The target is a GNAT family N-acetyltransferase from an unclassified Dyella.

Target sequence: MIKIERAVQADLRDVHALLDTCGLSTHDIFSSGALYWTARSNTALVGFCGLELGEGAALLRSVSVHHEHRRLGLARLLLEAVIAEAQTRAIHRIYLFSKDTGGFFETLGWREVPVDEVATTMRAAPQVRRYDEYGWYPNERAFRRDMQGSADGA

Starting binder: MKKIDVEIYDLPNQEVQTYELDPDADINPNSGDPKLRLTALDGTEVELNYEGAEVEKLSDGTVTLLVGDDLFVAIHYPTDDESKPGPY

Modelled complex:
Amino acid sequence: MIKIERAVQADLRDVHALLDTCGLSTHDIFSSGALYWTARSNTALVGFCGLELGEGAALLRSVSVHHEHRRLGLARLLLEAVIAEAQTRAIHRIYLFSKDTGGFFETLGWREVPVDEVATTMRAAPQVRRYDEYGWYPNERAFRRDMQGSADGA
Amino acid sequence: MKKIDVEIYDLPNQEVQTYELDPDADINPNSGDPKLRLTALDGTEVELNYEGAEVEKLSDGTVTLLVGDDLFVAIHYPTDDESKPGPY
Repeated sequence: MIKIERAVQADLRDVHALLDTCGLSTHDIFSSGALYWTARSNTALVGFCGLELGEGAALLRSVSVHHEHRRLGLARLLLEAVIAEAQTRAIHRIYLFSKDTGGFFETLGWREVPVDEVATTMRAAPQVRRYDEYGWYPNERAFRRDMQGSADGA
Repeated sequence: MKKIDVEIYDLPNQEVQTYELDPDADINPNSGDPKLRLTALDGTEVELNYEGAEVEKLSDGTVTLLVGDDLFVAIHYPTDDESKPGPY
């Protein structure tokens, strides 16, 4: 019914449309070696997310679900795919920026952290580079999830 | 001078490159000369022919071009003070 797959560039038109409907930026899709997932109901794109990679850490972006296909757990299904891939890559922690949805991610094991931690750790991520360029950090909140089996003392 | 970021996706080869576009350029696939002059990051000027492209304008001012089955182009025009990307 819902199929979660790694996104390919042929998905771009559908992805841009979904992100636009959700009010999310379409910058930098596929431009940095980041990983992406689609959620499809039959042929319709109903969900999307991305994971920008760093050294031992990653930055989750653009978790989006089409409002007409809101189902309990679709965002959770996308995150399960992200987490499974992160585990195969020895990623110890996953970050995200969220102004308004932090409560949802906290129910899934994420906790708020200083924006500077993400900005420093994920300096090469496209989202961080653009936020550095534009000075967006005062308006953002940041969250972190530690990965299972991580031996981090941080 | 504000630059306009352009991403050009080569769909068969699954490659993307970033360019800058002149801020006063306008998109008209029905013009007599549907070409964009772009500047690559190394300063090289290139020309994109977008004749026959399917054009869409997104609510954030981004214009997308689909040229045949081969190129997808995202032109990130700013709107008002929106030289910054929206939330990710």

Every structure and binding effect described here is a computational prediction, not a measurement.

The first candidate changes the binder's lysine 3 to glutamine, at a loop position with no steady target contact. Predicted binding stays about where it was. Gln3 finds no lasting partner either, so the starting design remains the parent, the design on which substitutions are made.

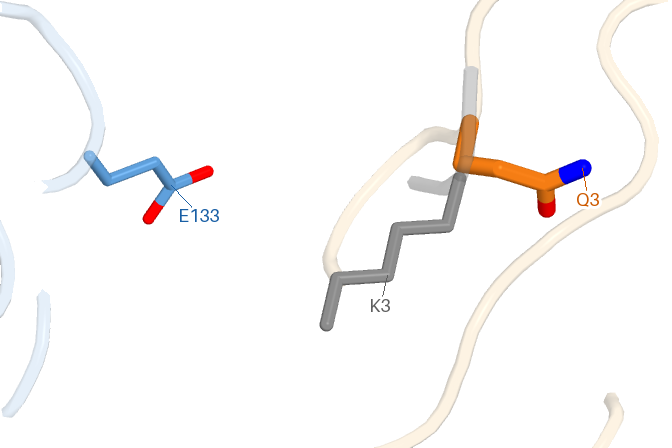
Lysine 3 to glutamine near target Glu133, with the old side chain gray, the new one orange and target residues blue. Here and below, any dashes link polar atoms that lie close in one sampled model; some don't hold up in repeat predictions, and the text doesn't count them.

Next comes glutamate 56 to aspartate, where the binder's fifth strand forms a salt bridge with the target's helical Arg13. This variant is predicted to bind more strongly than the parent, and it becomes the new parent. Asp56 keeps the bridge, while the binder's Gln14 now packs against target Gln9 and its Tyr88 against target Arg130. The shorter side chain may hold the same charge pair with less flexibility to lose.

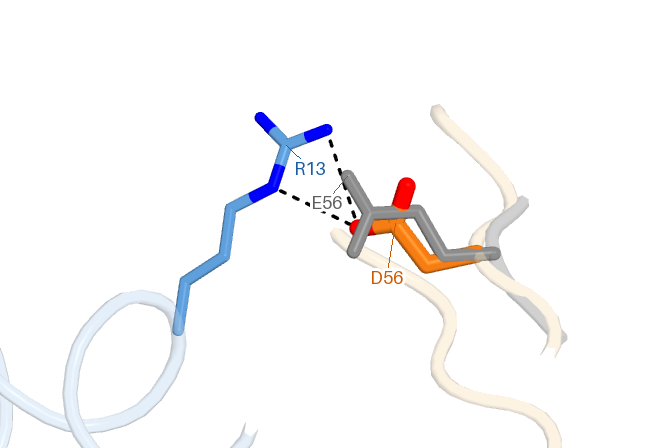
Glutamate 56 to aspartate, with target Arg13.

Histidine 76 to serine alters a seventh-strand residue that rests against Thr26 and His27 in a target loop. The binder's predicted hold is much weaker, and the parent stays. No reliable bound arrangement emerges, perhaps because serine is too small to cover the surface the ring did.

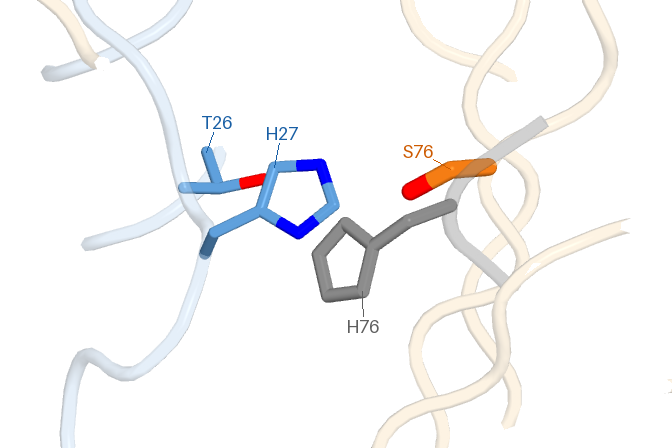
Histidine 76 to serine, with target Thr26 and His27.

Tyrosine 9 to arginine replaces a first-strand ring that packs against the target's Gln9, Leu12, Ile29 and Phe30 and hydrogen-bonds to the Ile29 backbone. Predicted binding gets far worse, so the substitution is dropped. The complex cannot be modelled with confidence. A flexible, charged side chain probably suits this largely hydrophobic patch poorly.

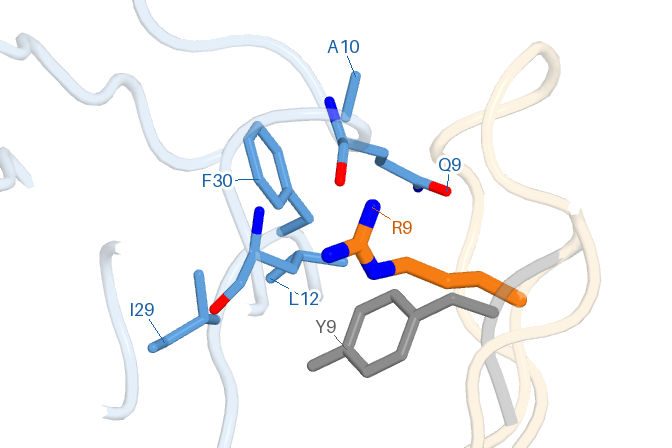
Tyrosine 9 to arginine, overlaid on the parent's pose, with target Gln9, Ala10, Leu12, Ile29 and Phe30.

The next candidate combines glutamate 15 to aspartate, glutamate 54 to serine and tyrosine 88 to tryptophan. Glu15 grazes target Gln9, and Glu54 packs and forms a salt bridge with target Arg13. Tyr88, the binder's C-terminal residue, lies against the target's Ser25, His27, Arg61, Gln127 and Arg130 and hydrogen-bonds to its Asp28. This variant is a far weaker predicted binder and is set aside. It has no dependable placement on the target. The missing acid or the bulkier ring could be responsible, but their effects cannot be separated.

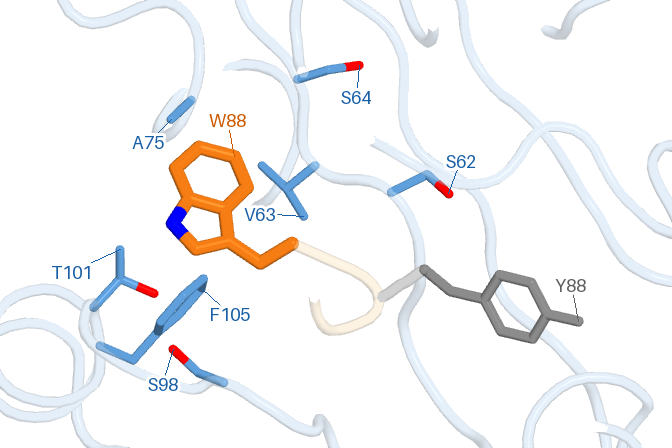
Tyrosine 88 to tryptophan, overlaid on the parent's pose, with target residues including Ser62, Val63 and Phe105.

Tyrosine 88 to threonine changes that same well-connected residue alone. The modelled hold on the target is much weaker, and the parent is kept. Again the binding geometry is uncertain. Threonine has a hydroxyl but presumably lacks the reach and flat surface to span the site.

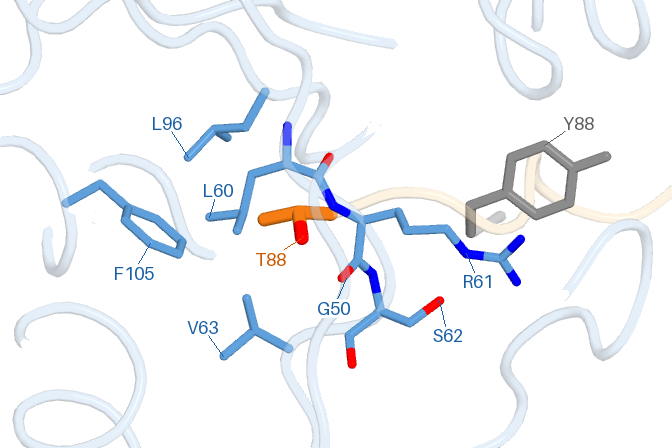
Tyrosine 88 to threonine, overlaid on the parent's pose, with target residues including Leu60, Arg61 and Ser62.

Histidine 76 to tyrosine puts a larger ring where histidine meets target Thr26 and His27. Predicted binding falls steeply, so histidine stays. No trustworthy complex results. With both a smaller and a larger replacement faring badly, the site seems to need histidine's particular size or polarity.

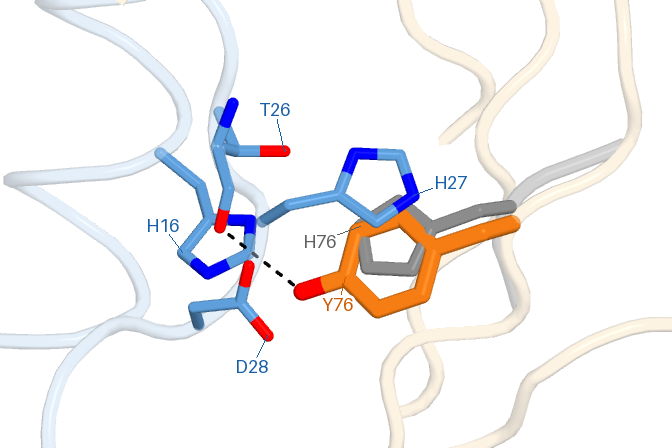
Histidine 76 to tyrosine, with target His16, Thr26, His27 and Asp28.

Glycine 86 to lysine adds a side chain in the binder's tail, which here only brushes target Ser25. The variant is a stronger predicted binder and becomes the parent. Lys86 lies along the target's Gly23, Leu24 and Ser25 and forms a salt bridge with its Asp20. The binder's Tyr88 gains backbone hydrogen bonds to target Ser62 and Tyr131, while its Lys84 loses contact with target Tyr134. Lysine likely helps twice, packing with its hydrocarbon stem and pairing with its charged tip.

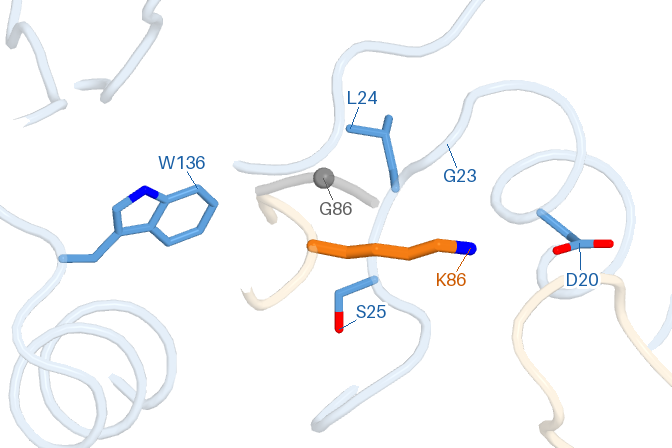
Glycine 86 to lysine, with target Asp20, Gly23, Leu24, Ser25 and Trp136.

Lysine 35 to isoleucine falls on the binder's third strand, with no steady target contact. The predicted hold is essentially unchanged. Ile35 also stays clear of the target and is not adopted here.

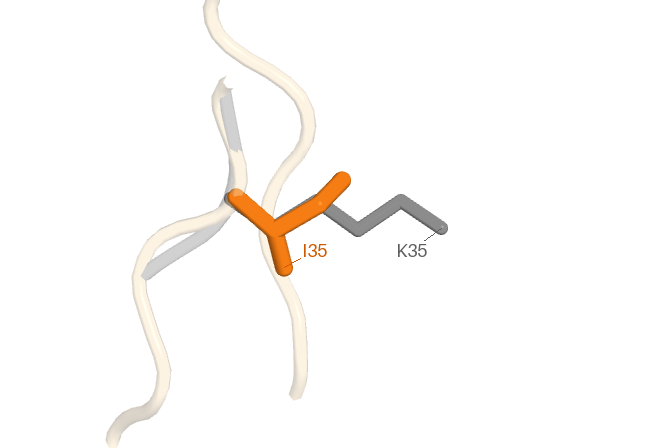
Lysine 35 to isoleucine, with no target residue close enough to draw.

Arginine 37 to threonine alters another third-strand residue without a regular partner on the target. Computed binding stays about level, and the parent is retained. Thr37 likewise makes no lasting contact, which probably explains the indifference.

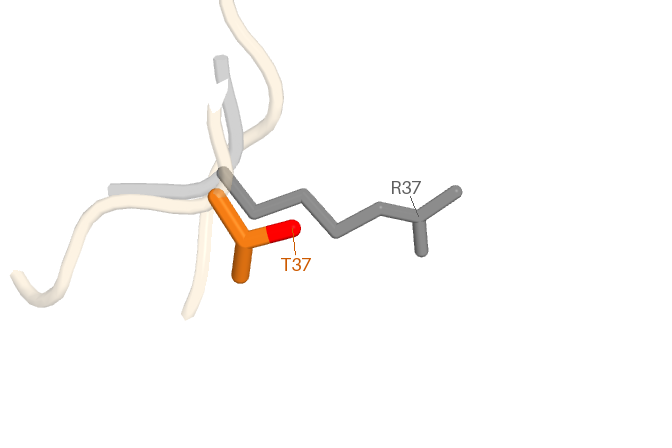
Arginine 37 to threonine, with no target residue in range.

Another candidate joins asparagine 30 to leucine, lysine 35 to isoleucine and lysine 57 to glutamate, all at positions lacking steady target contacts. It is predicted to bind more strongly than the parent, and all three substitutions are carried forward. None of the new side chains engages the target. Elsewhere, the binder's Asp5 gains packing and a hydrogen bond with target His27, while its Tyr9 loses contact with target Phe30. The effect may be indirect, and no single substitution can take the credit, though Ile35 alone made little difference.

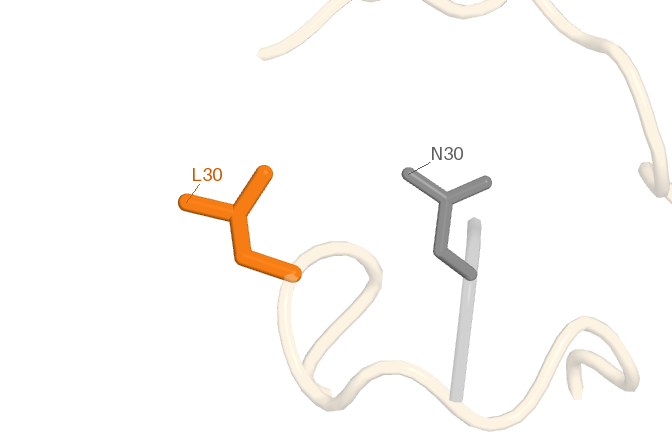
Asparagine 30 to leucine, with the old binder overlaid on the new pose and no target residue nearby.

Glutamate 7 to tryptophan replaces a first-strand acid that hydrogen-bonds to the backbone of target Asp28 while sitting near its negative charge. The modelled hold is about the same, so Glu7 stays. Trp7 packs against Asp28, but the binder loses Glu7's hydrogen bond, Asp5's contacts with target His27 and Gln14's backbone bond to target Gln9. Those losses may cancel the relief from repulsion.

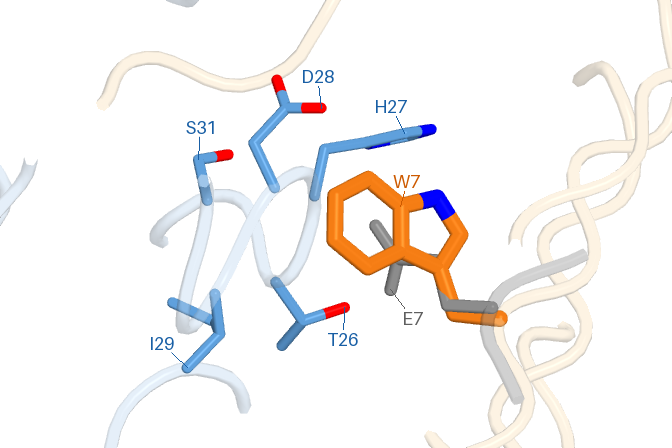
Glutamate 7 to tryptophan, with target Thr26, His27, Asp28, Ile29 and Ser31.

Lysine 84 to glutamate reverses a tail charge that lightly touches target Trp136. Predicted binding hardly moves, and the parent stands. Glu84 only skims target Lys99, so neither charge appears to contribute much.

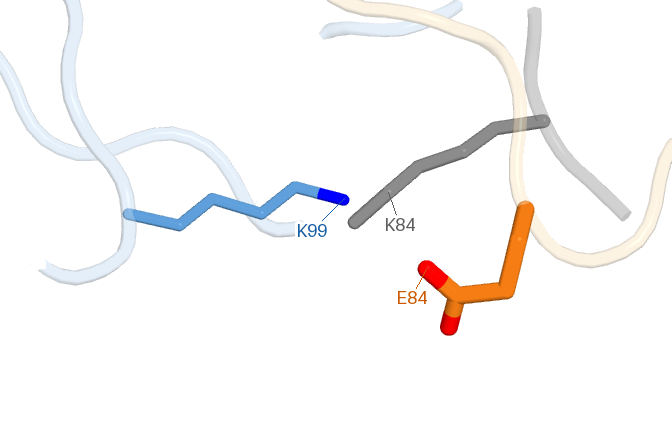
Lysine 84 to glutamate, with the old binder overlaid on the new pose, beside target Lys99.

The next candidate combines lysine 3 to aspartate, phenylalanine 72 to aspartate and tyrosine 88 to glutamate. Lys3 grazes target Glu133, and Phe72 covers Leu12, Arg13 and His16 on a target helix. Tyr88 keeps its broad footprint, now including target Pro126. This variant is a far weaker predicted binder and is discarded. Asp3 has no steady contact, and Asp72 retains only Leu12. Glu88 forms salt bridges with target Arg61 and Arg130, but loses His27 and Pro126 and faces Asp28 with a like charge. The new bridges apparently cannot replace the aromatic packing, though blame cannot be assigned to one substitution.

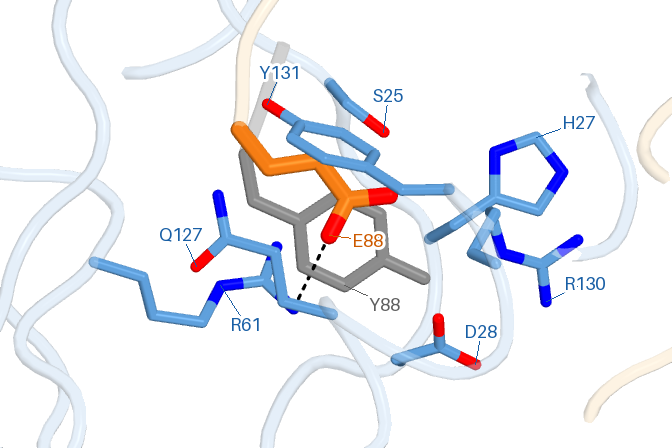
Tyrosine 88 to glutamate, with target Ser25, His27, Asp28, Arg61, Gln127, Arg130 and Tyr131.

Histidine 76 to serine returns on the current parent, where the ring still meets target Thr26 and His27. The predicted hold is again much weaker, and the substitution is rejected. Ser76 scarcely reaches His27, and the binder's Gln14 stops packing against target Gln9. The intervening gains evidently do not make the ring dispensable.

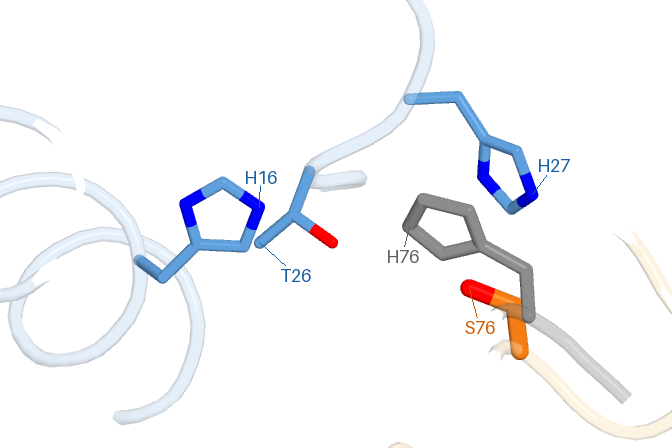
Histidine 76 to serine, with target His16, Thr26 and His27.

The best design overall carries Leu30, Ile35, Asp56, Glu57 and Lys86. It has a confidently modelled interface and is predicted to bind far better than the starting binder.

Final binder: MKKIDVEIYDLPNQEVQTYELDPDADINPLSGDPILRLTALDGTEVELNYEGAEVDELSDGTVTLLVGDDLFVAIHYPTDDESKPKPY

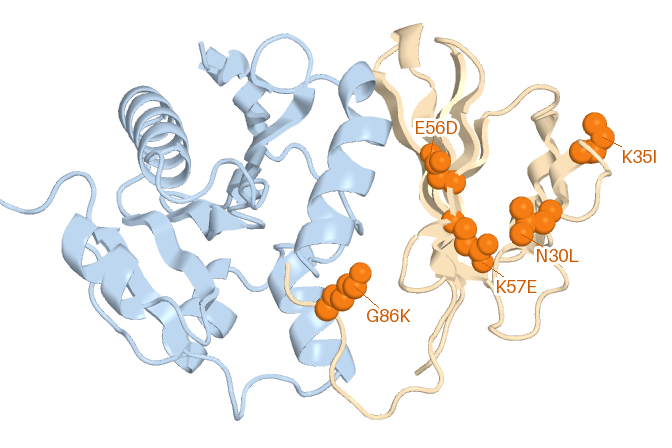
The final complex, with the target pale blue, the binder pale orange and side chains that differ from the start as orange spheres.

For this target, the predictions favor well-fitted rings on the binder: Tyr9 at the target's Leu12 and Ile29, His76 against its Thr26 and His27, and Tyr88 among its Ser25, Asp28, Arg61 and Arg130. Phe72 over the target helix probably belongs with them, although it was never changed alone. They also favor complementary charges, with binder acids at 54 and 56 facing target Arg13, aspartate preferred at 56, and lysine at 86 reaching target Asp20. Binder positions 3, 35, 37 and 84 appear tolerant, and position 7 accepts tryptophan without benefit. The changes to avoid are shrinking the interface rings, exchanging them for charged side chains, or assuming that a larger ring will fit better.